Student: The target is an NlpC/P60 family protein from Selenomonadales: MPAISDLVGKPFLDDAMGPDSYCCWGLAVEVFRRFGVCLPDYRAACASVASGIAEKGGEWVRCGGEMPVPALMLFTTAGICDHVGVYLGSEKFIHAHEMGGVTVVPTNHIFWKKRIEGYYRPGWLP

The starting design is an 81-residue minibinder: NDLEERMSAAYDVRKFLKHYYRRYGVDADRAAALRALRRFIARNNISFLAPHAGEIVEHVREDVRRGRKGFSAVRFEFVLR

The predicted pose of the binder on its target:
Amino acid sequence: MPAISDLVGKPFLDDAMGPDSYCCWGLAVEVFRRFGVCLPDYRAACASVASGIAEKGGEWVRCGGEMPVPALMLFTTAGICDHVGVYLGSEKFIHAHEMGGVTVVPTNHIFWKKRIEGYYRPGWLP
Amino acid sequence: NDLEERMSAAYDVRKFLKHYYRRYGVDADRAAALRALRRFIARNNISFLAPHAGEIVEHVREDVRRGRKGFSAVRFEFVLR
Repeated sequence: MPAISDLVGKPFLDDAMGPDSYCCWGLAVEVFRRFGVCLPDYRAACASVASGIAEKGGEWVRCGGEMPVPALMLFTTAGICDHVGVYLGSEKFIHAHEMGGVTVVPTNHIFWKKRIEGYYRPGWLP
Repeated sequence: NDLEERMSAAYDVRKFLKHYYRRYGVDADRAAALRALRRFIARNNISFLAPHAGEIVEHVREDVRRGRKGFSAVRFEFVLR
């Protein structure tokens, strides 16, 4: 696993793509980049990227079995999918969220567990 | 954990209303917004928030109108009372 601990504690800021602050999508892009995967530039507000993936699917493939590392995680709150994080394996994910900035969280966290919509891998890679 | 459940419910309600006002505009009919919130509360069994529904609608409407972003601790005070 690449080094990601320097990301922890950075603040959340809407539409931020780093290095000083991140939105949820901006953090996901950086984490995937550290794993050697370049994600598409959707040229959309960061909050809109999650709903776009959830509604259209398209180039992302929903995982049904053993989860790859990294995997994109989508989150739904009140029927609205507008948040993402990155699965790191070992029952943990990293995300940037307005409540705490960039944090590593267990996948069974009581607040987040019920909001996980699914896990996705890049469908444009073999 | 009762506090985590109340915070989770408040987060859901706030997200619901922010989506509502962004979709229909901050000048949308307040009575309609309040009815939508009360239906959401009932559907999701969040009865402890029902007495505060009017206050919640106004707080979220004002946050959206002013362009306030983030999940402010100030907006959680009514949950923590």

Where do they meet?

Tutor: The binder's first helix lies across the target's nonpolar Ile110, Phe111, Ala78 and Ile80, polar Thr77 and His97, and charged Lys114, Arg115 and Asp82. A binder loop reaches target Asp14, Glu98 and Met99. All structures and binding effects here are computed predictions, not laboratory measurements.

Student: The first step puts valine in place of Lys15, which touches target Thr77 and forms a salt bridge with target Asp82, and arginine in place of Gly70, which grazes target Glu98. Does that cost any binding?

Tutor: No, predicted binding holds, and the start remains our working design. Val15 keeps target Thr77 but loses the bridge, while Arg70 makes only marginal contact. The bridge seems dispensable in this combination.

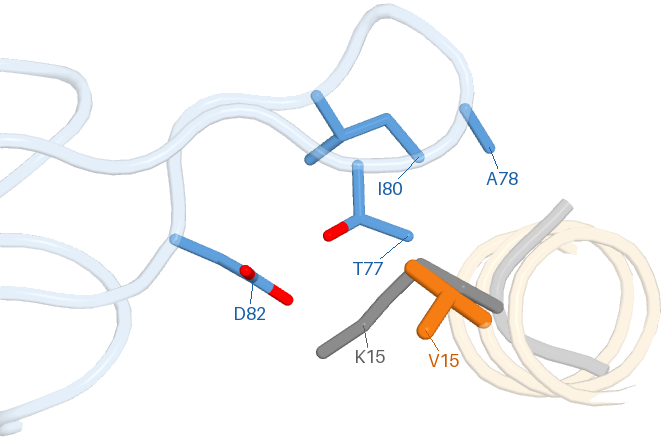
Valine (orange) in place of Lys15 (gray), with target Thr77, Ala78, Ile80 and Asp82 (blue). Each close-up shows one of several predicted models, with close polar atoms joined by dashes; the discussion ignores those that don't recur across predictions.

Student: Next comes aspartate in place of Ser8, which rests on target Phe111 and hydrogen-bonds to target Lys114 and Arg115, with lysine in place of Phe16, which brushes target Ala78 and Ile80. Verdict?

Tutor: Detrimental in the prediction, with no reliable placement of the binder. Aspartate may fit serine's niche poorly despite the positive charges nearby, though Lys16 could also be responsible.

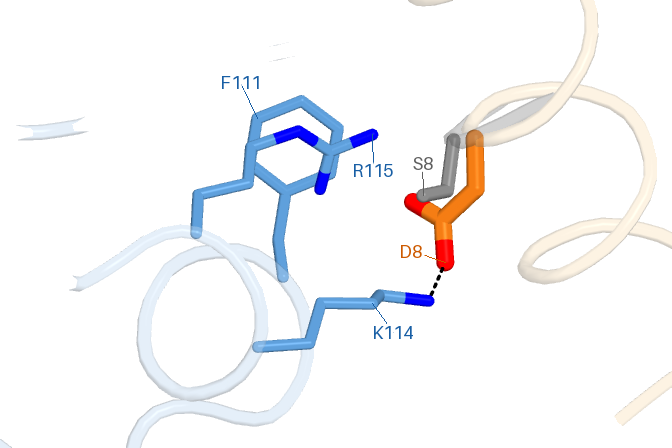
Aspartate in place of Ser8, with target Phe111, Lys114 and Arg115.

Student: Take arginine in place of Glu4, leucine in place of Lys15 and serine in place of Lys69. Glu4 lies against target Ile110, and the lysines pair with target Asp82 and Asp14, respectively. Gain, loss or neutral?

Tutor: A large predicted loss, leaving the binding arrangement uncertain. Removing two salt bridges together may be too much.

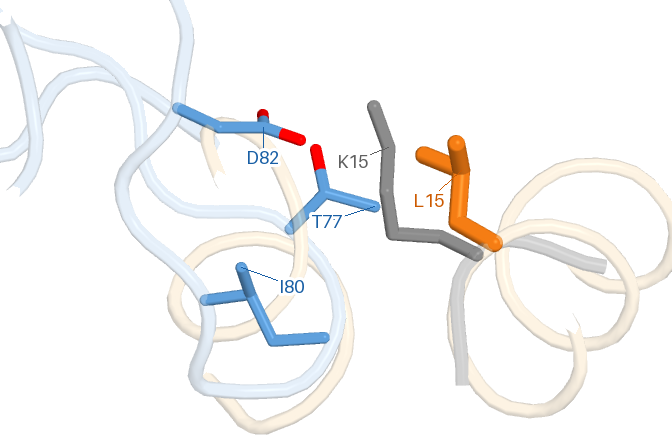
Leucine in place of Lys15, overlaid on the earlier pose, with target Thr77, Ile80 and Asp82.

Student: Now arginine in place of Glu4 accompanies serine in place of Asp12 and tyrosine in place of His19. The originals contact target Ile110, Arg115 and Ile80, respectively. Does this do anything to binding?

Tutor: Yes, it greatly weakens predicted binding, and no dependable complex emerges. Serine cannot replace Asp12's salt bridge, which is one plausible cause.

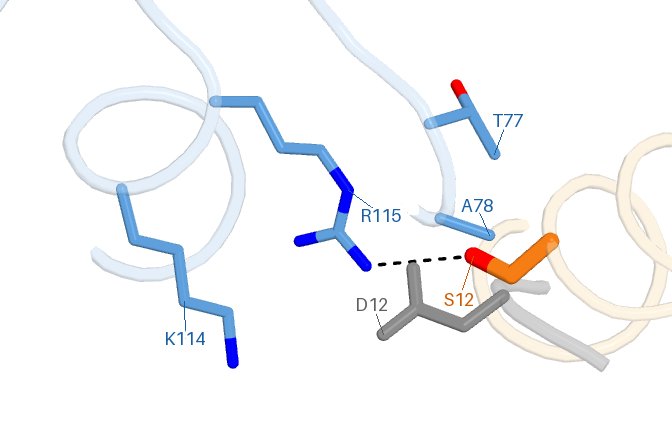
Serine in place of Asp12, with target Thr77, Ala78, Lys114 and Arg115.

Student: Glu4 meets target Ile110, while Phe71 leans on target Met99 and hydrogen-bonds through its backbone to target Glu98. Is there a cost to histidine in place of Glu4 with tyrosine in place of Phe71?

Tutor: No cost is predicted, but no gain either, so the working design stays. Both nonpolar contacts survive, although the hydrogen bond disappears. Preserving the packing may be enough here.

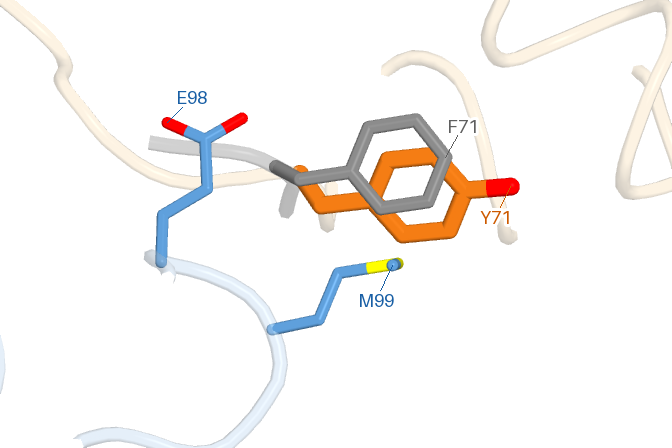
Tyrosine in place of Phe71, with target Glu98 and Met99.

Student: What is the verdict on tyrosine in place of Glu4, beside target Ile110, plus phenylalanine in place of Lys15, which contacts target Thr77 and Asp82?

Tutor: Detrimental, as modelled, and the new contacts cannot be trusted. A rigid, uncharged ring may suit target Asp82 poorly, but neither mutation is tested alone.

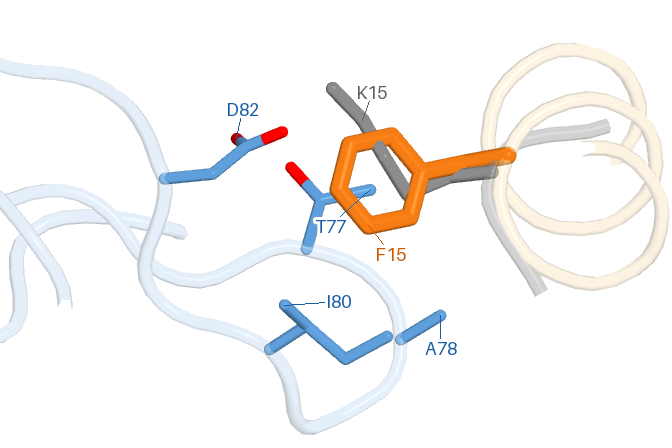
Phenylalanine in place of Lys15, with target Thr77, Ala78, Ile80 and Asp82.

Student: How would you label leucine in place of Met7, which skims target Phe111, with methionine in place of Glu77, which has no lasting target contact from the fourth helix?

Tutor: A predicted gain, and both enter the working design. Neither adds a contact itself, but Asp12 gains a salt bridge to target Lys114, while Lys69 loses its packing against target Asp14. The benefit may be indirect, perhaps through how the helices settle.

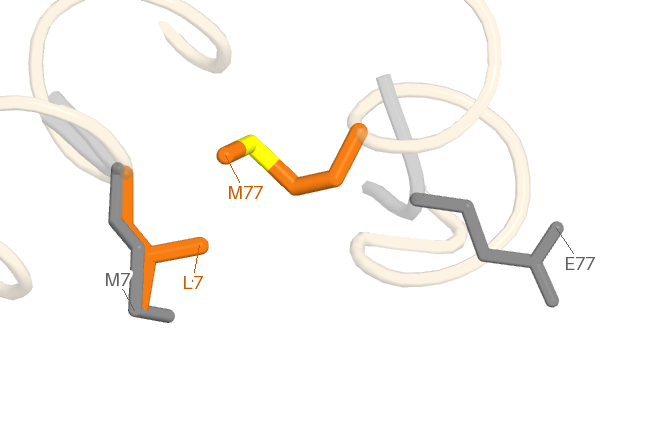
Leucine in place of Met7 and methionine in place of Glu77, with no target residue close enough to draw.

Student: Tyr11 nestles among target Thr77, His97, Met99, Phe111 and Arg115, hydrogen-bonding to that histidine. Does phenylalanine in place of Tyr11 do anything, alongside methionine in place of Glu4, next to target Ile110?

Tutor: Yes, expected binding falls sharply, and the binder has no convincing position. Phenylalanine keeps the ring but lacks the hydroxyl, suggesting that the hydrogen bond matters, though Met4 may contribute.

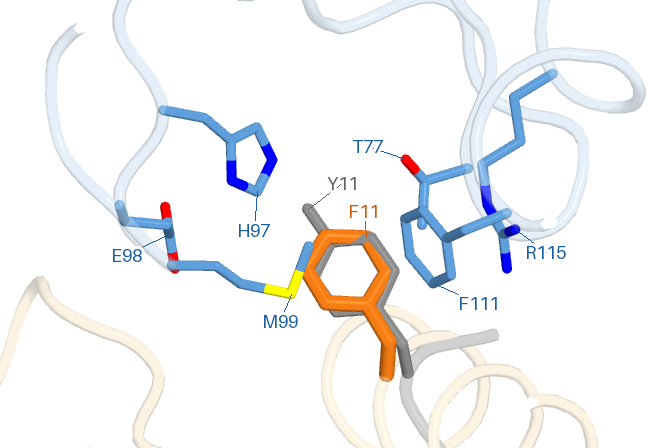
Phenylalanine in place of Tyr11, with target residues including Thr77, His97 and Phe111.

Student: Consider valine in place of Phe40, alanine in place of Lys69 and methionine in place of Phe71. Phe40 covers target Ala78 from the second helix, Lys69 just reaches target Asp14 and Glu98, and Phe71 engages target Glu98 and Met99. Any cost?

Tutor: Yes, a heavy predicted one, with the interface unresolved. Losing both rings probably removes support from outside the first helix.

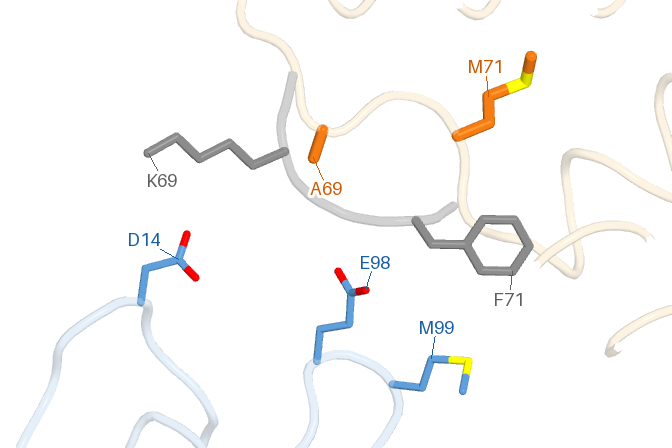
Methionine in place of Phe71 and alanine in place of Lys69, overlaid on the earlier pose, with target Asp14, Glu98 and Met99.

Student: Asp12 bridges target Lys114 and Arg115, while Leu7 and Phe16 graze target Phe111 and Ala78. Verdict on asparagine in place of Leu7, glutamate in place of Asp12 and tryptophan in place of Phe16?

Tutor: Severely detrimental in the prediction, without a credible complex. Glutamate preserves the charge, so its extra length may matter, as may either companion mutation.

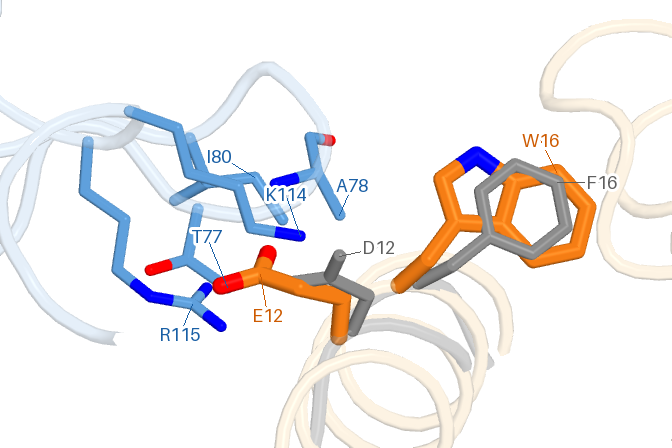
Glutamate in place of Asp12 and tryptophan in place of Phe16, overlaid on the earlier pose, with target Ala78, Ile80, Lys114 and Arg115.

Student: Label methionine in place of Glu4, at target Ile110, with tyrosine in place of Asp12, the partner of target Lys114 and Arg115.

Tutor: A large computed loss, with no secure placement. A bulky, neutral ring likely serves those two positive side chains poorly.

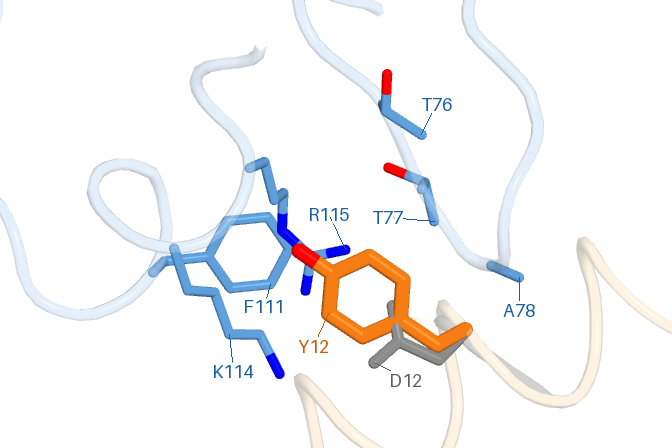
Tyrosine in place of Asp12, overlaid on the earlier pose, with target residues including Phe111, Lys114 and Arg115.

Student: Ser8 contacts target Phe111, Lys114 and Arg115, His19 rests on target Ile80, and Gly70 brushes target Glu98. Does binding change with valine in place of Ser8, tyrosine in place of His19 and asparagine in place of Gly70?

Tutor: Yes, it is predicted to weaken greatly, and the geometry becomes unreliable. Valine lacks serine's hydrogen-bonding hydroxyl, though Tyr19 is also a suspect.

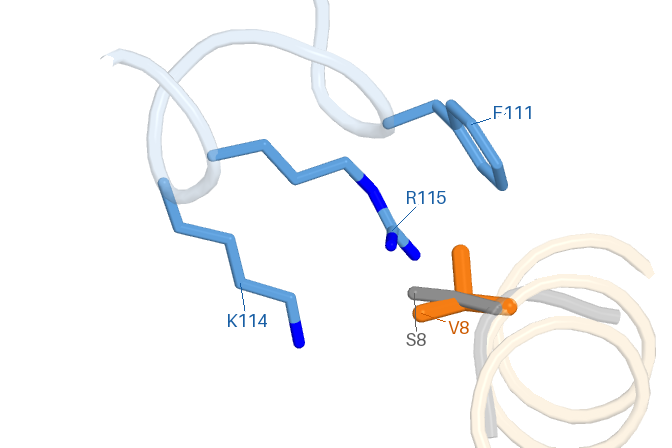
Valine in place of Ser8, with target Phe111, Lys114 and Arg115.

Student: This step has arginine in place of His19, on target Ile80, plus phenylalanine in place of Tyr21 and alanine in place of Val26, both without steady target contacts. Does it cost anything?

Tutor: No, modelled binding holds, and the working design is unchanged. Arg19 keeps target Ile80, pairs with target Asp82 and hydrogen-bonds to target Thr77's backbone. Tyr11 and Asp12 gain hydrogen bonds too, but Tyr11 and Lys15 lose some packing, which may offset the additions.

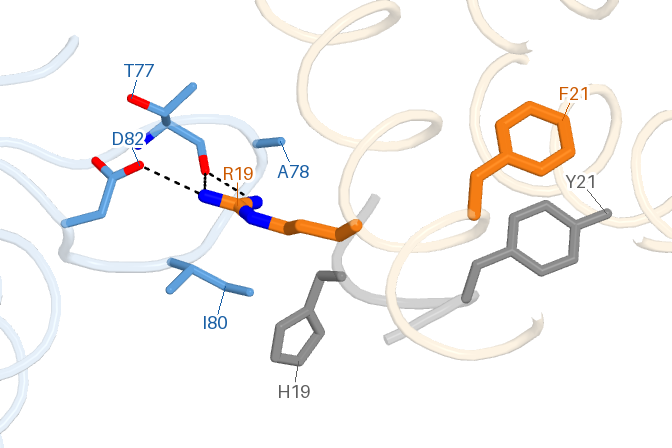
Arginine in place of His19 and phenylalanine in place of Tyr21, with target Thr77, Ala78, Ile80 and Asp82.

Student: Your verdict on phenylalanine in place of His19, against target Ile80, with methionine in place of Gly70, which skims target Glu98?

Tutor: Strongly detrimental, by prediction. Both contacts persist, but Asp12 loses its bridge to target Lys114. Position 19 may need some polarity, although the local contacts do not explain so large a drop.

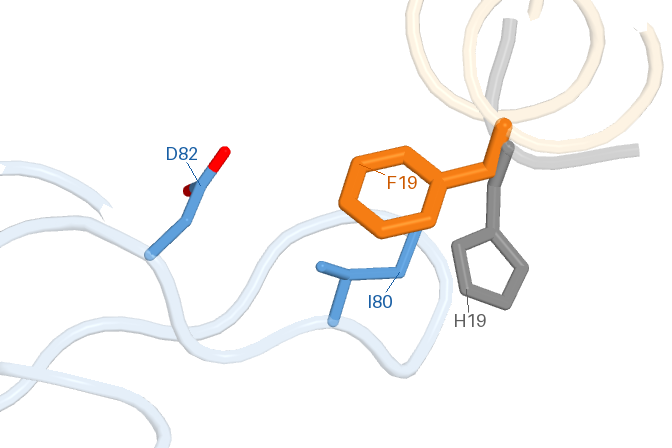
Phenylalanine in place of His19, with target Ile80 and Asp82.

Student: Now take leucine in place of Glu4, touching target Ile110, with asparagine in place of Tyr24 and arginine in place of Ala73, neither in regular target contact. Gain, loss or neutral?

Tutor: A predicted gain, and all three join the working design. Leu4 lies against both target His109 and Ile110, while the others stay off the interface. Leucine plausibly suits this patch better than a charged side chain, but its effect is not isolated.

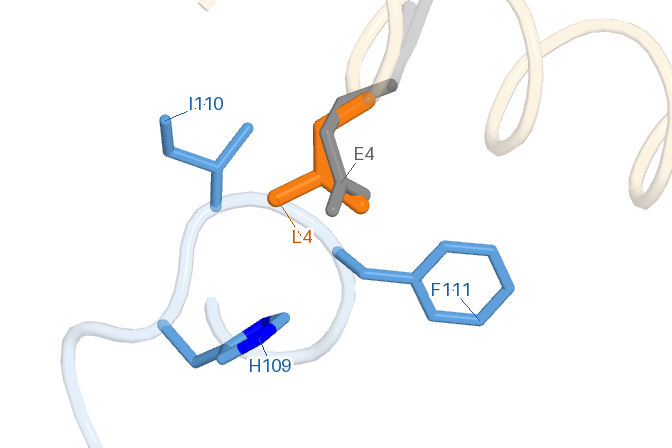
Leucine in place of Glu4, with target His109, Ile110 and Phe111.

Student: Lys15 now touches target Thr77 and Ala78 and pairs with target Asp82, while Phe16 grazes target Ala78. Does isoleucine in place of Lys15 with alanine in place of Phe16 do anything?

Tutor: Yes, computed binding weakens greatly. Ile15 retains only target Thr77, and Asp12 loses target Lys114. His19 gains a hydrogen bond to target Asp82 and the binder loop adds packing, apparently too little to compensate.

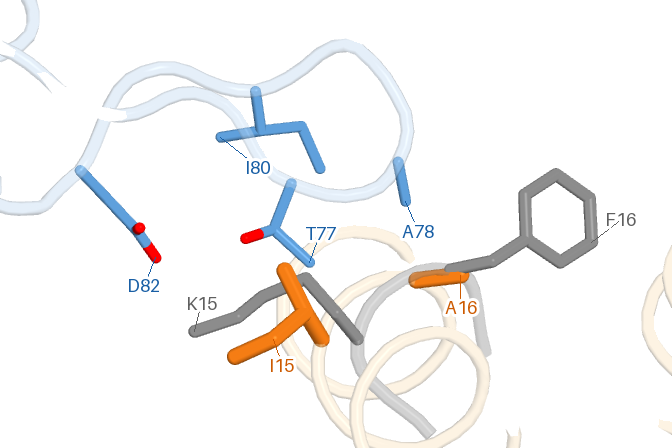
Isoleucine in place of Lys15 and alanine in place of Phe16, with target Thr77, Ala78, Ile80 and Asp82.

Student: Do we pay for asparagine in place of Asp12, which bridges target Lys114 and Arg115, with arginine in place of Lys69, in faint contact with target Asp14 and Glu98?

Tutor: Yes, much predicted binding is lost, along with any trustworthy placement. Asparagine is about aspartate's size but neutral, and the other mutation is conservative, so the missing charge is the likelier cause.

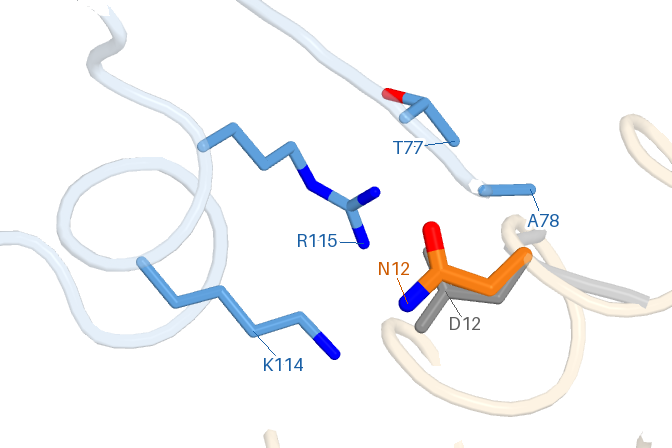
Asparagine in place of Asp12, overlaid on the earlier pose, with target Thr77, Ala78, Lys114 and Arg115.

Student: Verdict on valine in place of Ala50 and tryptophan in place of Phe76? They sit in the third and fourth helices, without persistent target contacts.

Tutor: Beneficial in the prediction, so the working design takes both. Neither engages the target, so contacts do not explain it. Larger side chains might steady the binder's fold.

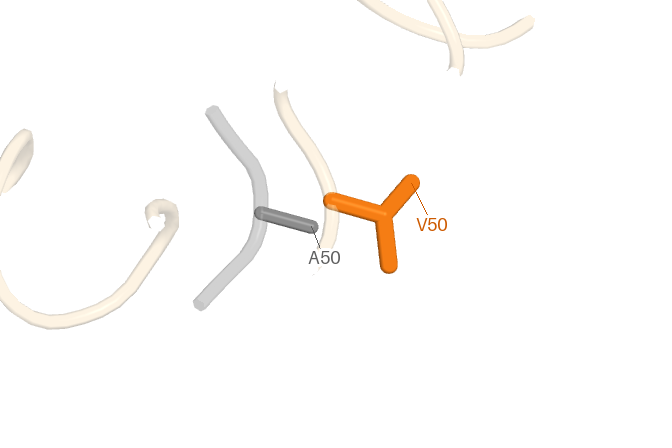
Valine in place of Ala50, with no target residue close enough to draw.

Student: Lys15 lies along target Thr77, Ala78 and Ile80 and bridges to target Asp82, while Ile56 is off the interface. How would you label isoleucine in place of Lys15 with methionine in place of Ile56?

Tutor: A predicted loss, so neither is kept. Ile15 preserves the packing but not the bridge. Since valine is tolerated here alongside Arg70, charge alone is an incomplete explanation, and shape or the accompanying mutations may matter.

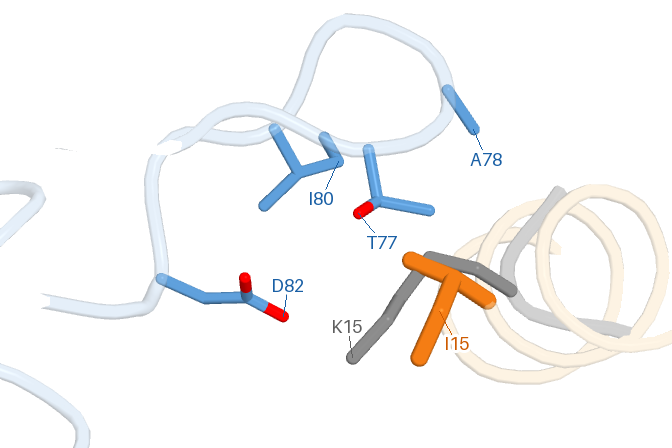
Isoleucine in place of Lys15, with target Thr77, Ala78, Ile80 and Asp82.

Student: Which design is best overall?

Tutor: The working design with Leu4, Leu7, Asn24, Val50, Arg73, Trp76 and Met77, predicted to bind far better than the start: NDLLERLSAAYDVRKFLKHYYRRNGVDADRAAALRALRRFIARNNISFLVPHAGEIVEHVREDVRRGRKGFSRVRWMFVLR

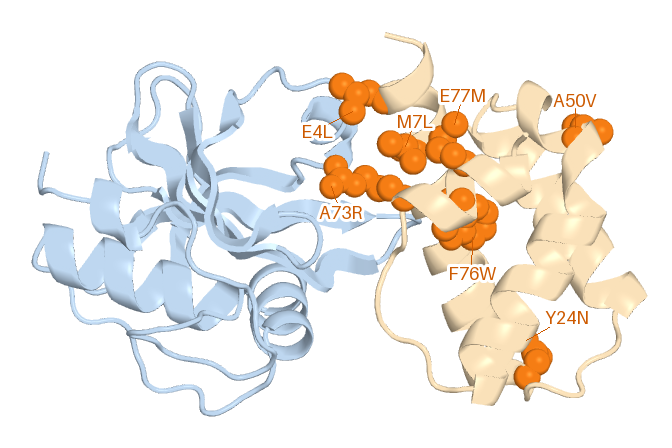
The final complex, with the target pale blue, the binder pale orange and side chains that differ from the start as orange spheres.

Student: So what does this target want from a binder?

Tutor: The predictions favor a first helix with small, polar Ser8 and negative Asp12 facing target Lys114 and Arg115, and Tyr11 offering its ring and hydroxyl to target His97. They favor leucine at position 4 against target His109 and Ile110, lysine at 15 near target Asp82, and histidine or arginine at 19 on target Ile80. Phe40 and an aromatic residue at 71 cover target Ala78 and Met99, and mutations away from the interface can help too.

Because the mutations come in groups, individual preferences remain inferences. Still, the predictions argue against replacing Ser8 or Asp12, removing Tyr11's hydroxyl, putting large nonpolar residues at 15 or phenylalanine or tyrosine at 19, and stripping both supporting rings.